# Side-chain substitutions in a minibinder against a Leptotrichia transglycosylase

A binder at this site had to fit against exposed, glycine-containing backbone while also accommodating aromatic rings and charged side chains. The target was a soluble lytic murein transglycosylase and related regulatory protein from Leptotrichia trevisanii, possibly a single domain of it. All structures were modeled, so every binding effect described here is a prediction rather than a measurement.

Target sequence: MINYIIKSSGGKTSRSDAQKIVNTVNRVSSQYNFPPAYIYGIIEAESNFRNLPANRADARGVMQVTPGTSAAQVGCTGNLYNIEYNIECGVKYFDWMRKNASHYGIKNLSDLAAAYNCGPGCFKSGRWKNLSETTNYIKKVPAYGNKITSTAGLIST

Starting binder: EIPAEEFERRLFDVLRLLHDDDKASLAKARKILEDLLSRTTDPERKKRIERRLRAAREKEKQQ

Predicted structure:
């Protein structure tokens, strides 16, 4: 997994940071009962495992967490450029969306990914269906997850 | 300064409006935040309000 992360990042993510990503994803996916491949797929789709600076929407780090919405919703006031903290907050927000799934019309992991990418209200309105970024995102997440699973080698046996 | 319970309740209402993410909800969220900011002197409270204002403005641009 570490070599996959380094390759996906174009060498921009150090071996040490890749190890932090792996350790954190394994811990929080177990803690919140998410498939690890799904969380890895989200991180790859958001950043290619790079600790990205704030974009125009103020999305930060490997999971592109926003201070004013997703982080605020789950009480995350710490440093979103800390890789471990960023992943913890991002998965915590996924758990919040899942617990509120009926309100936003979220029915499965594909819907949950769309809601993360464009916002839960955007998902609920159906507007996401006209956004090529979001419609591509929900294809990328499972595609990356499948590639990660098959590349692990030991799982395919 | 606004009492802590009222401040937290109003910020919770704002987050709900930001997550609804329609033009009316965003406009209402922004009005609440601007009112809170005008009535707030605590730097940490101002920071929390300003983060949400930035989110509201960015979402409005995407409408």
């Amino acid at each position: 997994m570490i070599n996959y992360i380094i390759k996906s990042s174009g060498g921009k993510t150090s071996r040490s940071d890749a190890q932090k990503i792996v350790n954190t994803v394994n811990r929080v996916s177990s803690q919140y009962n998410f498939p690890p491949a799904y969380i890895y797929g989200i991180i790859e789709a958001e950043s290619n495992f790079r600790n990205l600076p704030a974009n125009r929407a103020d999305a930060r780090g490997v999971m592109q967490v926003t201070p004013g919405t997703s982080a605020a919703q789950v009480g995350c006031t710490g440093n979103l450029y800390n890789i471990e903290y960023n992943i913890e907050c991002g998965v915590k927000y996924f758990d919040w969306m899942r617990k509120n799934a009926s309100h936003y019309g979220i029915k499965n992991l594909s819907d949950l990914a769309a809601a993360y990418n464009c916002g839960p209200g955007c998902f609920k309105s159906g507007r996401w269906k006209n956004l090529s970024e979001t419609t591509n995102y929900i294809k990328k997440v499972p595609a990356y997850g499948n590639k990660i699973t098959s590349t692990a080698g030991l799982i395919s046996t | 300064e606004i009492p802590a319970e009222e401040f937290e309740r109003r910020l919770f209402d704002v987050l709900r409006l930001l997550h609804d993410d329609d033009k009316a909800s965003l406009a209402k969220a922004r009005k609440i935040l601007e009112d809170l900011l005008s009535r707030t002197t605590d730097p940490e409270r101002k920071k929390r309000i300003e983060r949400r204002l930035r989110a509201a403005r960015e979402k409005e641009k995407q409408q």

The 63-residue binder met the target mainly through helix 1, the loop after it, and helix 3. Each variant was built from and compared with the current lead, initially the starting binder. Substitutions always refer to the binder.

## 1. Ala55Gln

Once Ala55Gln was introduced, the predicted interaction weakened sharply. Ala55, in helix 3, had rested against target Gly68, and the variant could not be placed reliably. Glycine lets a partner approach the backbone closely, so there was probably little room for glutamine.

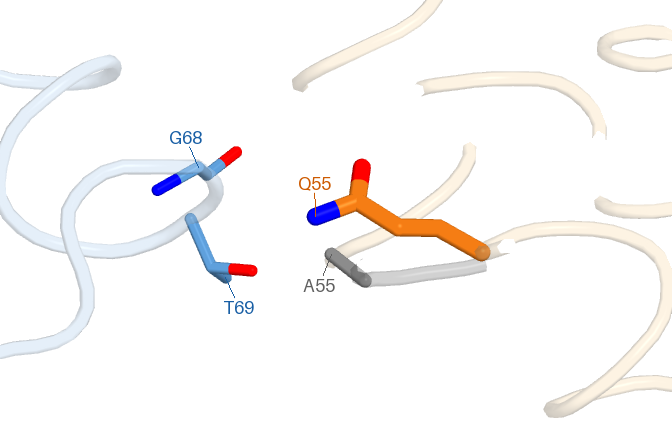
Ala55Gln beside target Gly68 and Thr69, with the old side chain gray, the new one orange and target residues blue. In every panel, a dashed line is a polar contact in that particular model; the description keeps to bonds found in a majority of the models.

## 2. His19Asn

His19Asn greatly reduced predicted binding. In helix 1, His19 had contacted target Thr69, Gln73, Tyr93, Trp96 and Pro120, hydrogen-bonded to Tyr93, and formed a backbone-to-backbone hydrogen bond with Gly121. No dependable complex emerged with asparagine, which can hydrogen-bond but presumably lacked the ring's reach and packing surface.

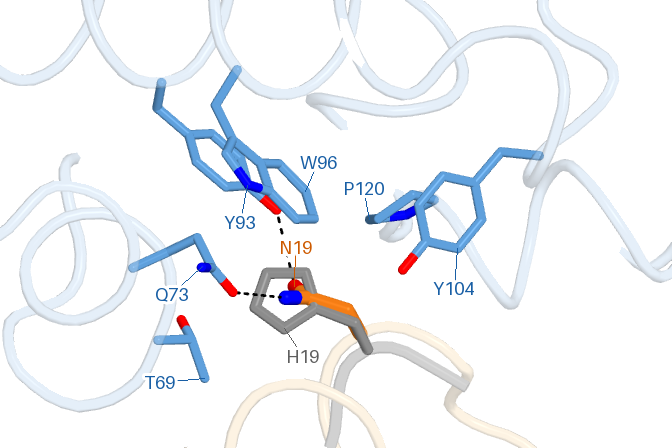
His19Asn among target Thr69, Gln73, Tyr93, Trp96 and Pro120.

## 3. Leu15Met, Leu18Met and Lys61Met

The variant with Leu15Met, Leu18Met and Lys61Met lost much of its predicted affinity, and its placement was uncertain. The helix 1 leucines had lain against target Ala72 and Thr69, respectively, while Lys61 in helix 3 had no lasting contact. Flexible methionines may have fitted less snugly, although no substitution was isolated.

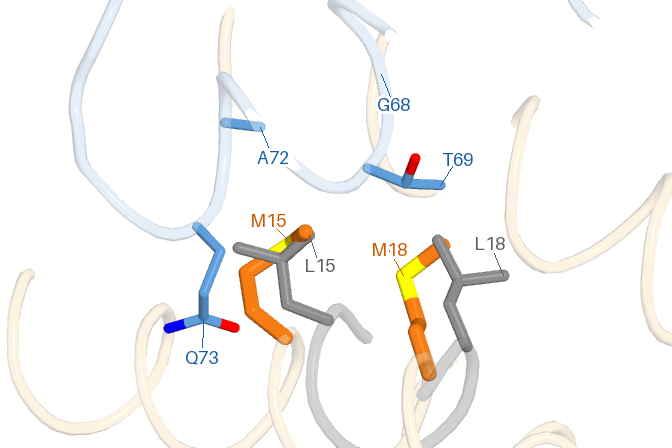
Leu15Met and Leu18Met near target Thr69 and Ala72.

## 4. Arg52Ile

With Arg52Ile in place, the modeled interaction became far weaker and no clear binding mode remained. Arg52, in helix 3, had only grazed target Gly68 and Ala72. Such marginal contact did not explain so large a loss.

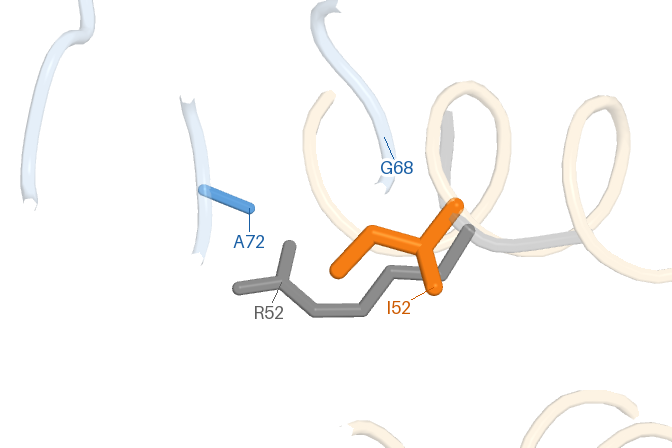
Arg52Ile, overlaid on the earlier design's pose, near target Gly68 and Ala72.

## 5. Asp20Tyr

The computed effect of Asp20Tyr was a steep fall in binding. Asp20, in helix 1, had brushed target His103, Tyr104 and Gly121, whereas the variant had no reliable placement. A bulky, neutral ring may have been a poor match for this edge of the site.

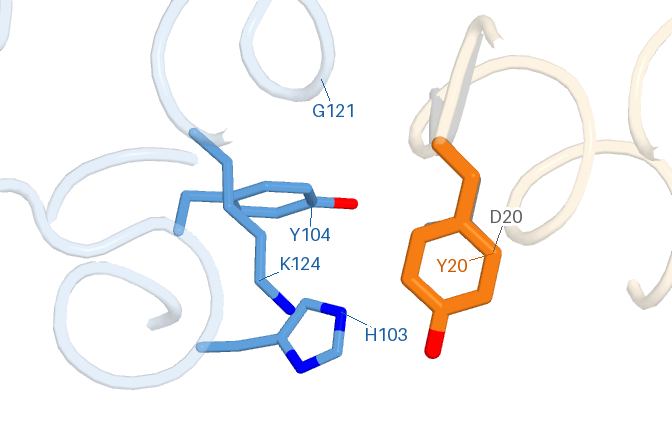
Asp20Tyr, overlaid on the earlier design's pose, near target His103, Tyr104, Gly121 and Lys124.

## 6. Asp21Glu

The Asp21Glu variant lost predicted affinity, and its binding mode was unresolved. From the loop after helix 1, Asp21 had contacted target Gly121 and formed a salt bridge with Arg127. Glutamate kept the charge, suggesting that the shorter side chain positioned the carboxylate better.

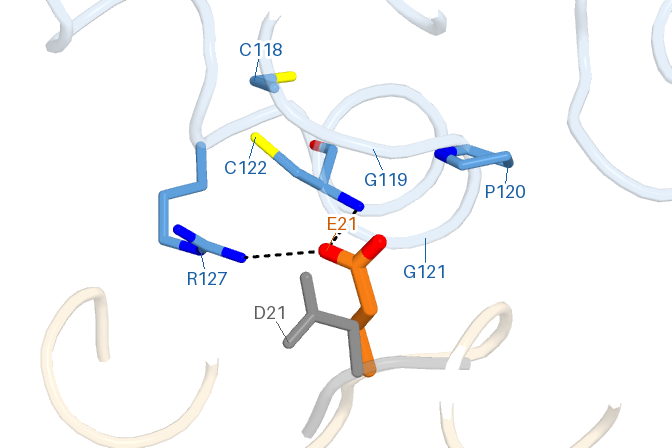
Asp21Glu near target Gly121, Cys122 and Arg127.

## 7. Leu18Ile, Asp21Asn and Arg52Gln

Once Leu18Ile, Asp21Asn and Arg52Gln were introduced, the predicted interaction weakened greatly, leaving no trustworthy complex. Together they reshaped the side chain against target Thr69, neutralized the partner of Arg127, and shortened a residue near Gly68 and Ala72. Losing the salt bridge was a plausible cause, but any of the three could have contributed.

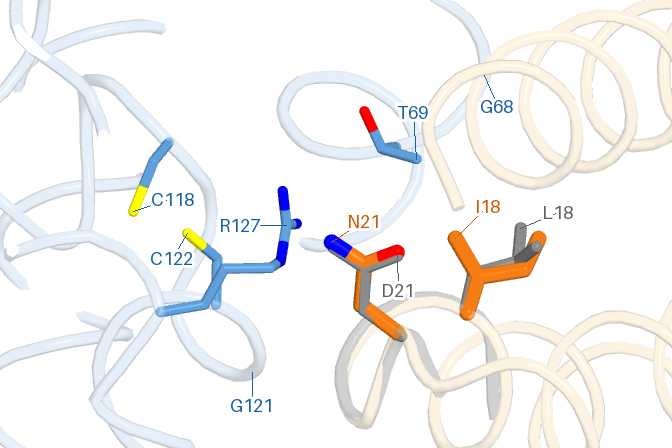
Asp21Asn and Leu18Ile, overlaid on the earlier design's pose, near target Thr69, Gly121 and Arg127.

## 8. Arg51Ala, Ala55Ser and Gln62Arg

Arg51Ala, Ala55Ser and Gln62Arg, all in helix 3, together improved predicted binding, and this variant became the current lead. Ala51 retained the contact with target Pro67, and Ser55 that with Gly68. Gln62 had skimmed Arg127, while Arg62 found no stable partner. Small side chains may have let the helix settle against the target loop, though the gain could not be assigned to one substitution.

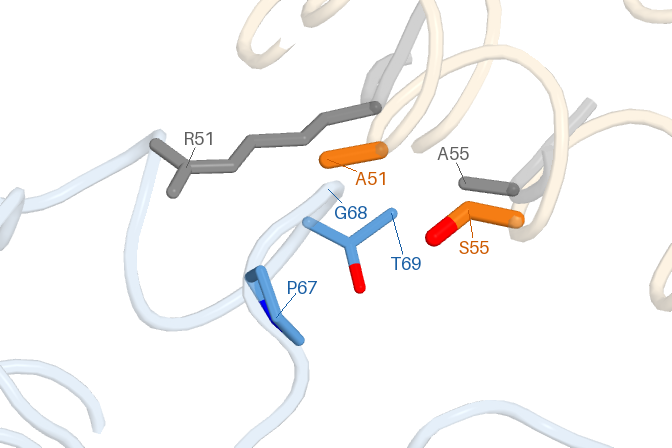
Arg51Ala and Ala55Ser beside target Pro67, Gly68 and Thr69.

## 9. Asp21Asn, Glu58Asp and Gln63Asn

The variant carrying Asp21Asn, Glu58Asp and Gln63Asn suffered a large loss of computed affinity and could not be positioned with confidence. Asp21 had held target Arg127 by a salt bridge and a backbone hydrogen bond. Glu58, in helix 3, had contacted Ala57 and paired with Arg56, while terminal Gln63 lay just within reach of Arg127. Neutralizing one acid and shortening the other may have disturbed both ion pairs.

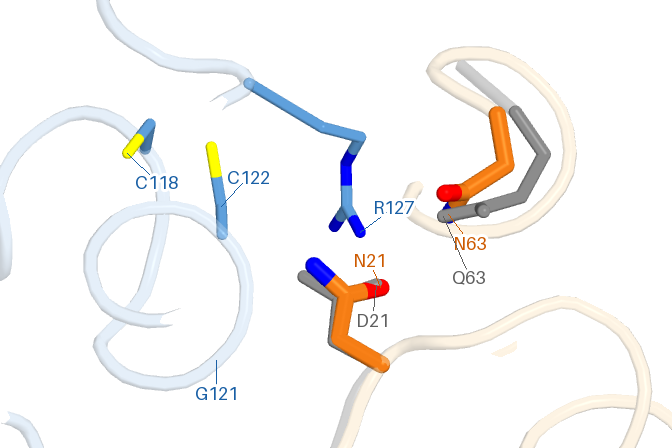
Asp21Asn and Gln63Asn, overlaid on the earlier design's pose, near target Gly121 and Arg127.

## 10. Ser55Lys

After Ser55Lys, the modeled interaction weakened drastically. Serine had sat against target Gly68, and lysine yielded no dependable complex. As with glutamine, a long side chain probably could not fit where the helix approached the target backbone.

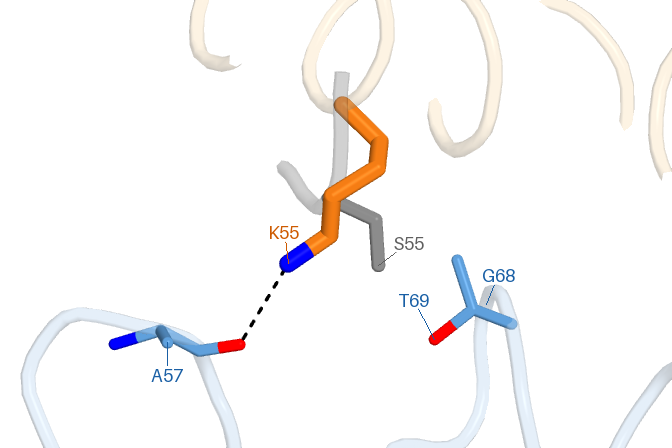
Ser55Lys near target Ala57, Gly68 and Thr69.

## 11. Leu15Phe

Leu15Phe severely reduced predicted binding and left the binder's position uncertain. Leu15 had leaned on target Ala72. Phenylalanine is also hydrophobic, so its larger, rigid shape was the likelier problem.

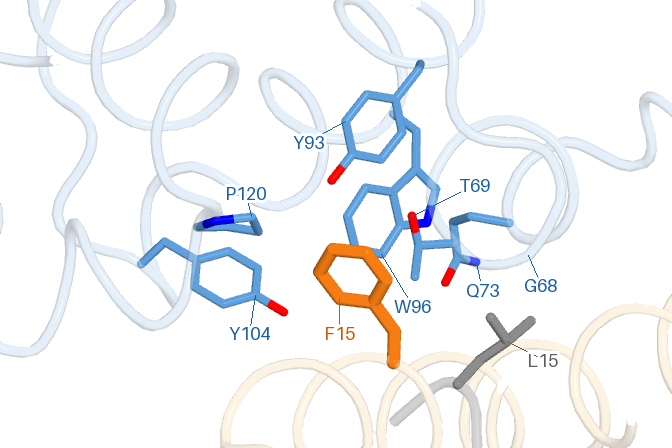
Leu15Phe near target Thr69, Gln73, Tyr93 and Trp96.

## 12. Asp20Glu

The Asp20Glu variant gained predicted affinity and became the current lead. Asp20 had made only glancing contact with target Gly121, whereas Glu20 hydrogen-bonded to His103. The extra methylene apparently brought the carboxylate within reach of a partner. The same substitution had lowered predicted binding at position 21, where aspartate was already paired.

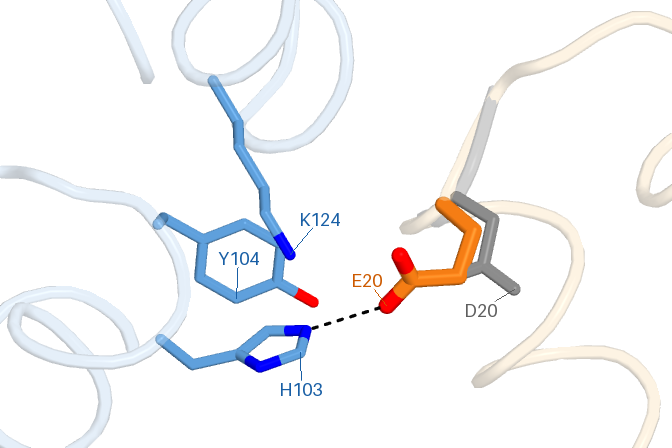
Asp20Glu near target His103, Tyr104 and Lys124.

## 13. Lys61Arg

Once Lys61Arg was introduced, the predicted interaction strengthened, and the substitution was carried forward. Lys61 had lacked a persistent contact, but Arg61 lay against target Arg56. Flat guanidinium groups can stack despite their like charges, so the added packing may have outweighed the repulsion.

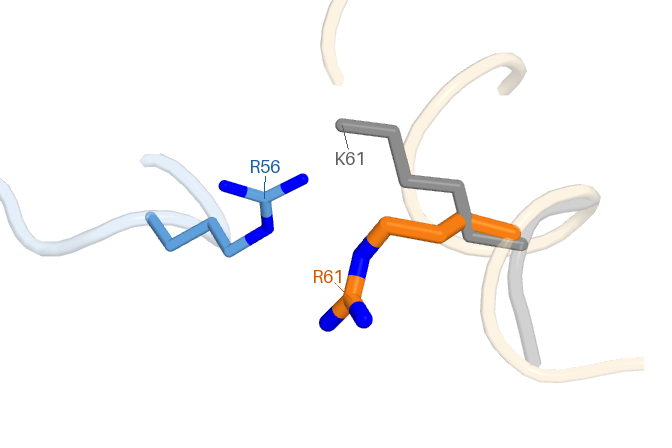
Lys61Arg beside target Arg56.

## 14. Leu36Val, Glu44Lys and Glu58Tyr

Leu36Val, Glu44Lys and Glu58Tyr jointly improved computed binding, and all were retained. Positions 36 (helix 2) and 44 (helix 3) had no regular target contact before or after. Tyr58 kept the packing against target Arg56 and Ala57 but gave up the salt bridge; its ring may have offered the arginine a broad, favorable face.

Elsewhere, binder Arg61 no longer held its charge close to Arg56, and binder Arg62 gained a hydrogen bond to the backbone of target Cys118 while nearing the like-charged Arg127. No single substitution could be credited.

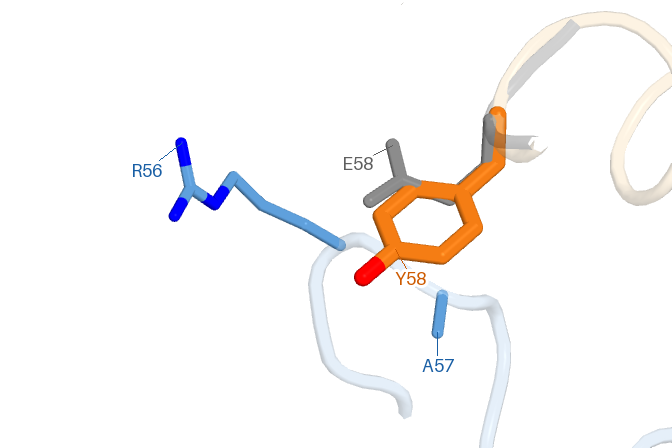
Glu58Tyr beside target Arg56 and Ala57.

## 15. Leu11Met

The Leu11Met variant kept essentially the same predicted affinity and was not adopted. Neither side chain at this helix 1 position engaged the target consistently, which probably made the conservative exchange unimportant.

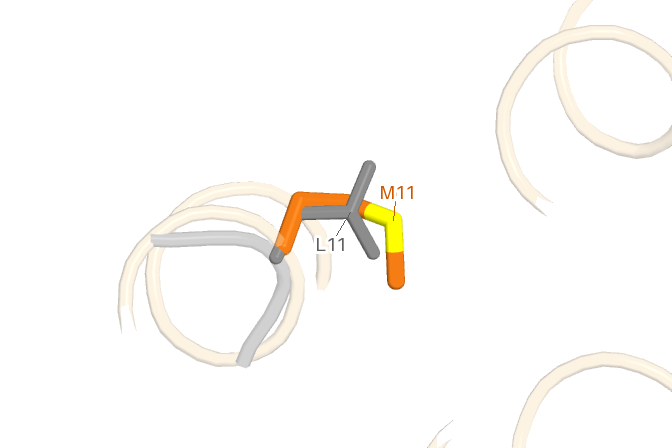
Leu11Met, with no target residue close enough to be drawn.

## 16. Ser55Tyr

With Ser55Tyr in place, the modeled interaction weakened. Tyr55 contacted target Thr69 instead of Gly68. Binder His19 lost its hydrogen bond to Tyr93 and its packing against Gln73 and Pro120, gaining a hydrogen bond to Gln73 and contact with Thr69. Binder Lys59 also hydrogen-bonded to the Cys118 backbone.

The ring appeared to be accommodated by a shift that disturbed His19. Finding another resting place may explain why tyrosine cost less than glutamine or lysine.

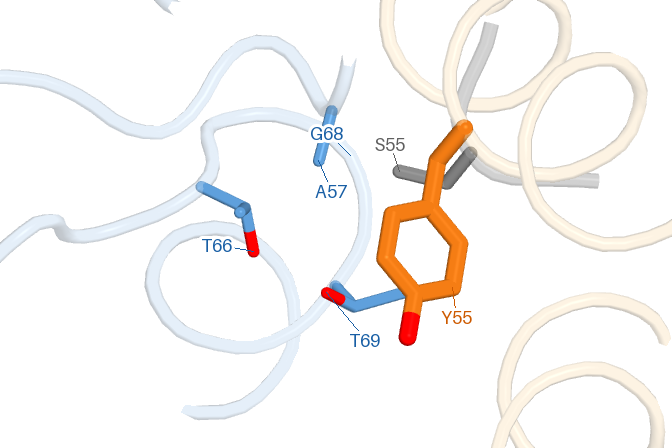
Ser55Tyr near target Ala57, Thr66, Gly68 and Thr69.

## 17. Leu11Met, Lys28Glu and Arg54Lys

Leu11Met, Lys28Glu and Arg54Lys together did essentially nothing to predicted binding, and the current lead stood. Positions 11 and 28 (helix 2) remained without sustained target contact. In helix 3, Lys54 lost the packing and salt bridge that arginine had made with target Asp58, but stayed near the like-charged Arg60. Binder Arg62 no longer approached target Arg127. Either the salt bridge contributed little or other changes offset its loss.

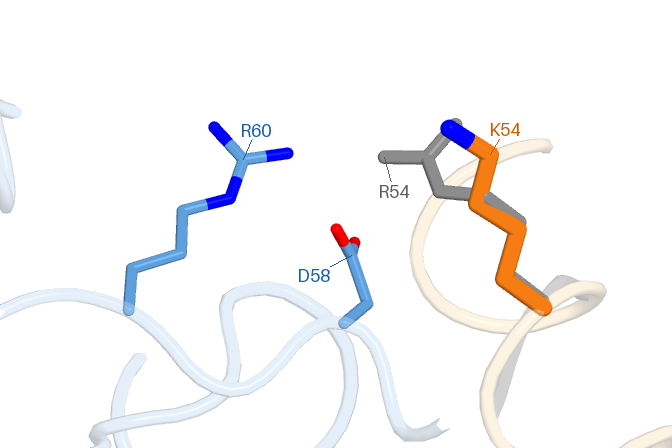
Arg54Lys near target Asp58 and Arg60.

## 18. Leu18Arg, Ser55Asn and Arg62Lys

The variant with Leu18Arg, Ser55Asn and Arg62Lys lost a great deal of predicted affinity and gave no reliable complex. It replaced the hydrophobic contact on target Thr69 with a charge, enlarged the residue facing Gly68, and altered the hydrogen-bond donor to the Cys118 backbone. Each could have been costly, and their effects were not separable.

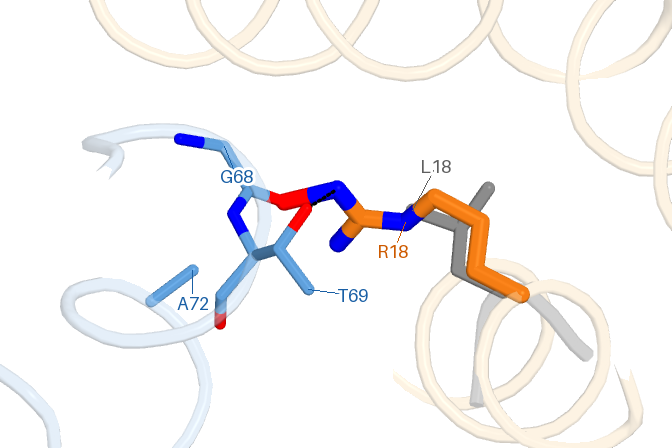
Leu18Arg near target Gly68, Thr69 and Ala72.

## Final design and requirements of the site

The best design was variant 14, which combined Asp20Glu, Leu36Val, Glu44Lys, Arg51Ala, Ala55Ser, Glu58Tyr, Lys61Arg and Gln62Arg. Its predicted binding was far better than that of the starting binder, and its interface was modeled with confidence.

Final binder: EIPAEEFERRLFDVLRLLHEDDKASLAKARKILEDVLSRTTDPKRKKRIEARLRSARYKERRQ

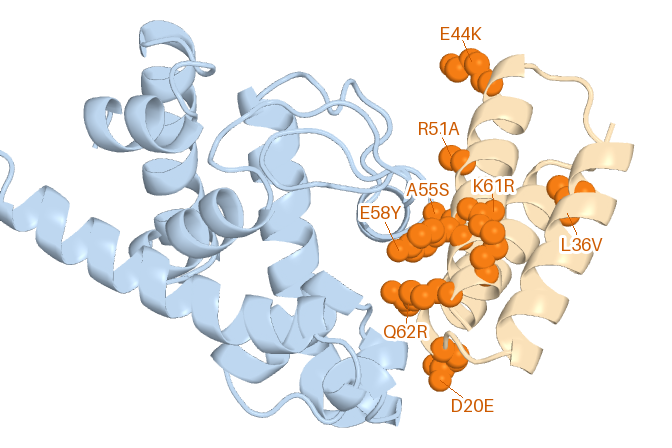
The final complex, with the target pale blue, the binder pale orange and side chains that differ from the start shown as orange spheres.

Along helix 1, the predictions favored binder His19 against target Tyr93, Trp96 and Pro120, supported by leucines at 15 and 18 against Ala72 and Thr69. They also favored acids of the appropriate length: glutamate at 20 to reach target His103, and aspartate at 21 to pair with Arg127.

Along helix 3, they favored a small residue at 55 against target Gly68, the retention of Arg52 beside it, and arginine at 61, although its contact with Arg56 did not persist in the final model. Ala51 against target Pro67, Tyr58 against Arg56 and Arg62 at the Cys118 backbone were supported only in combinations.

The changes to avoid, according to the predictions, were large side chains at 55, aromatic rings at 15 or 20, isoleucine at 52, and substitutions that gave up the ring of His19 or the short carboxylate of Asp21.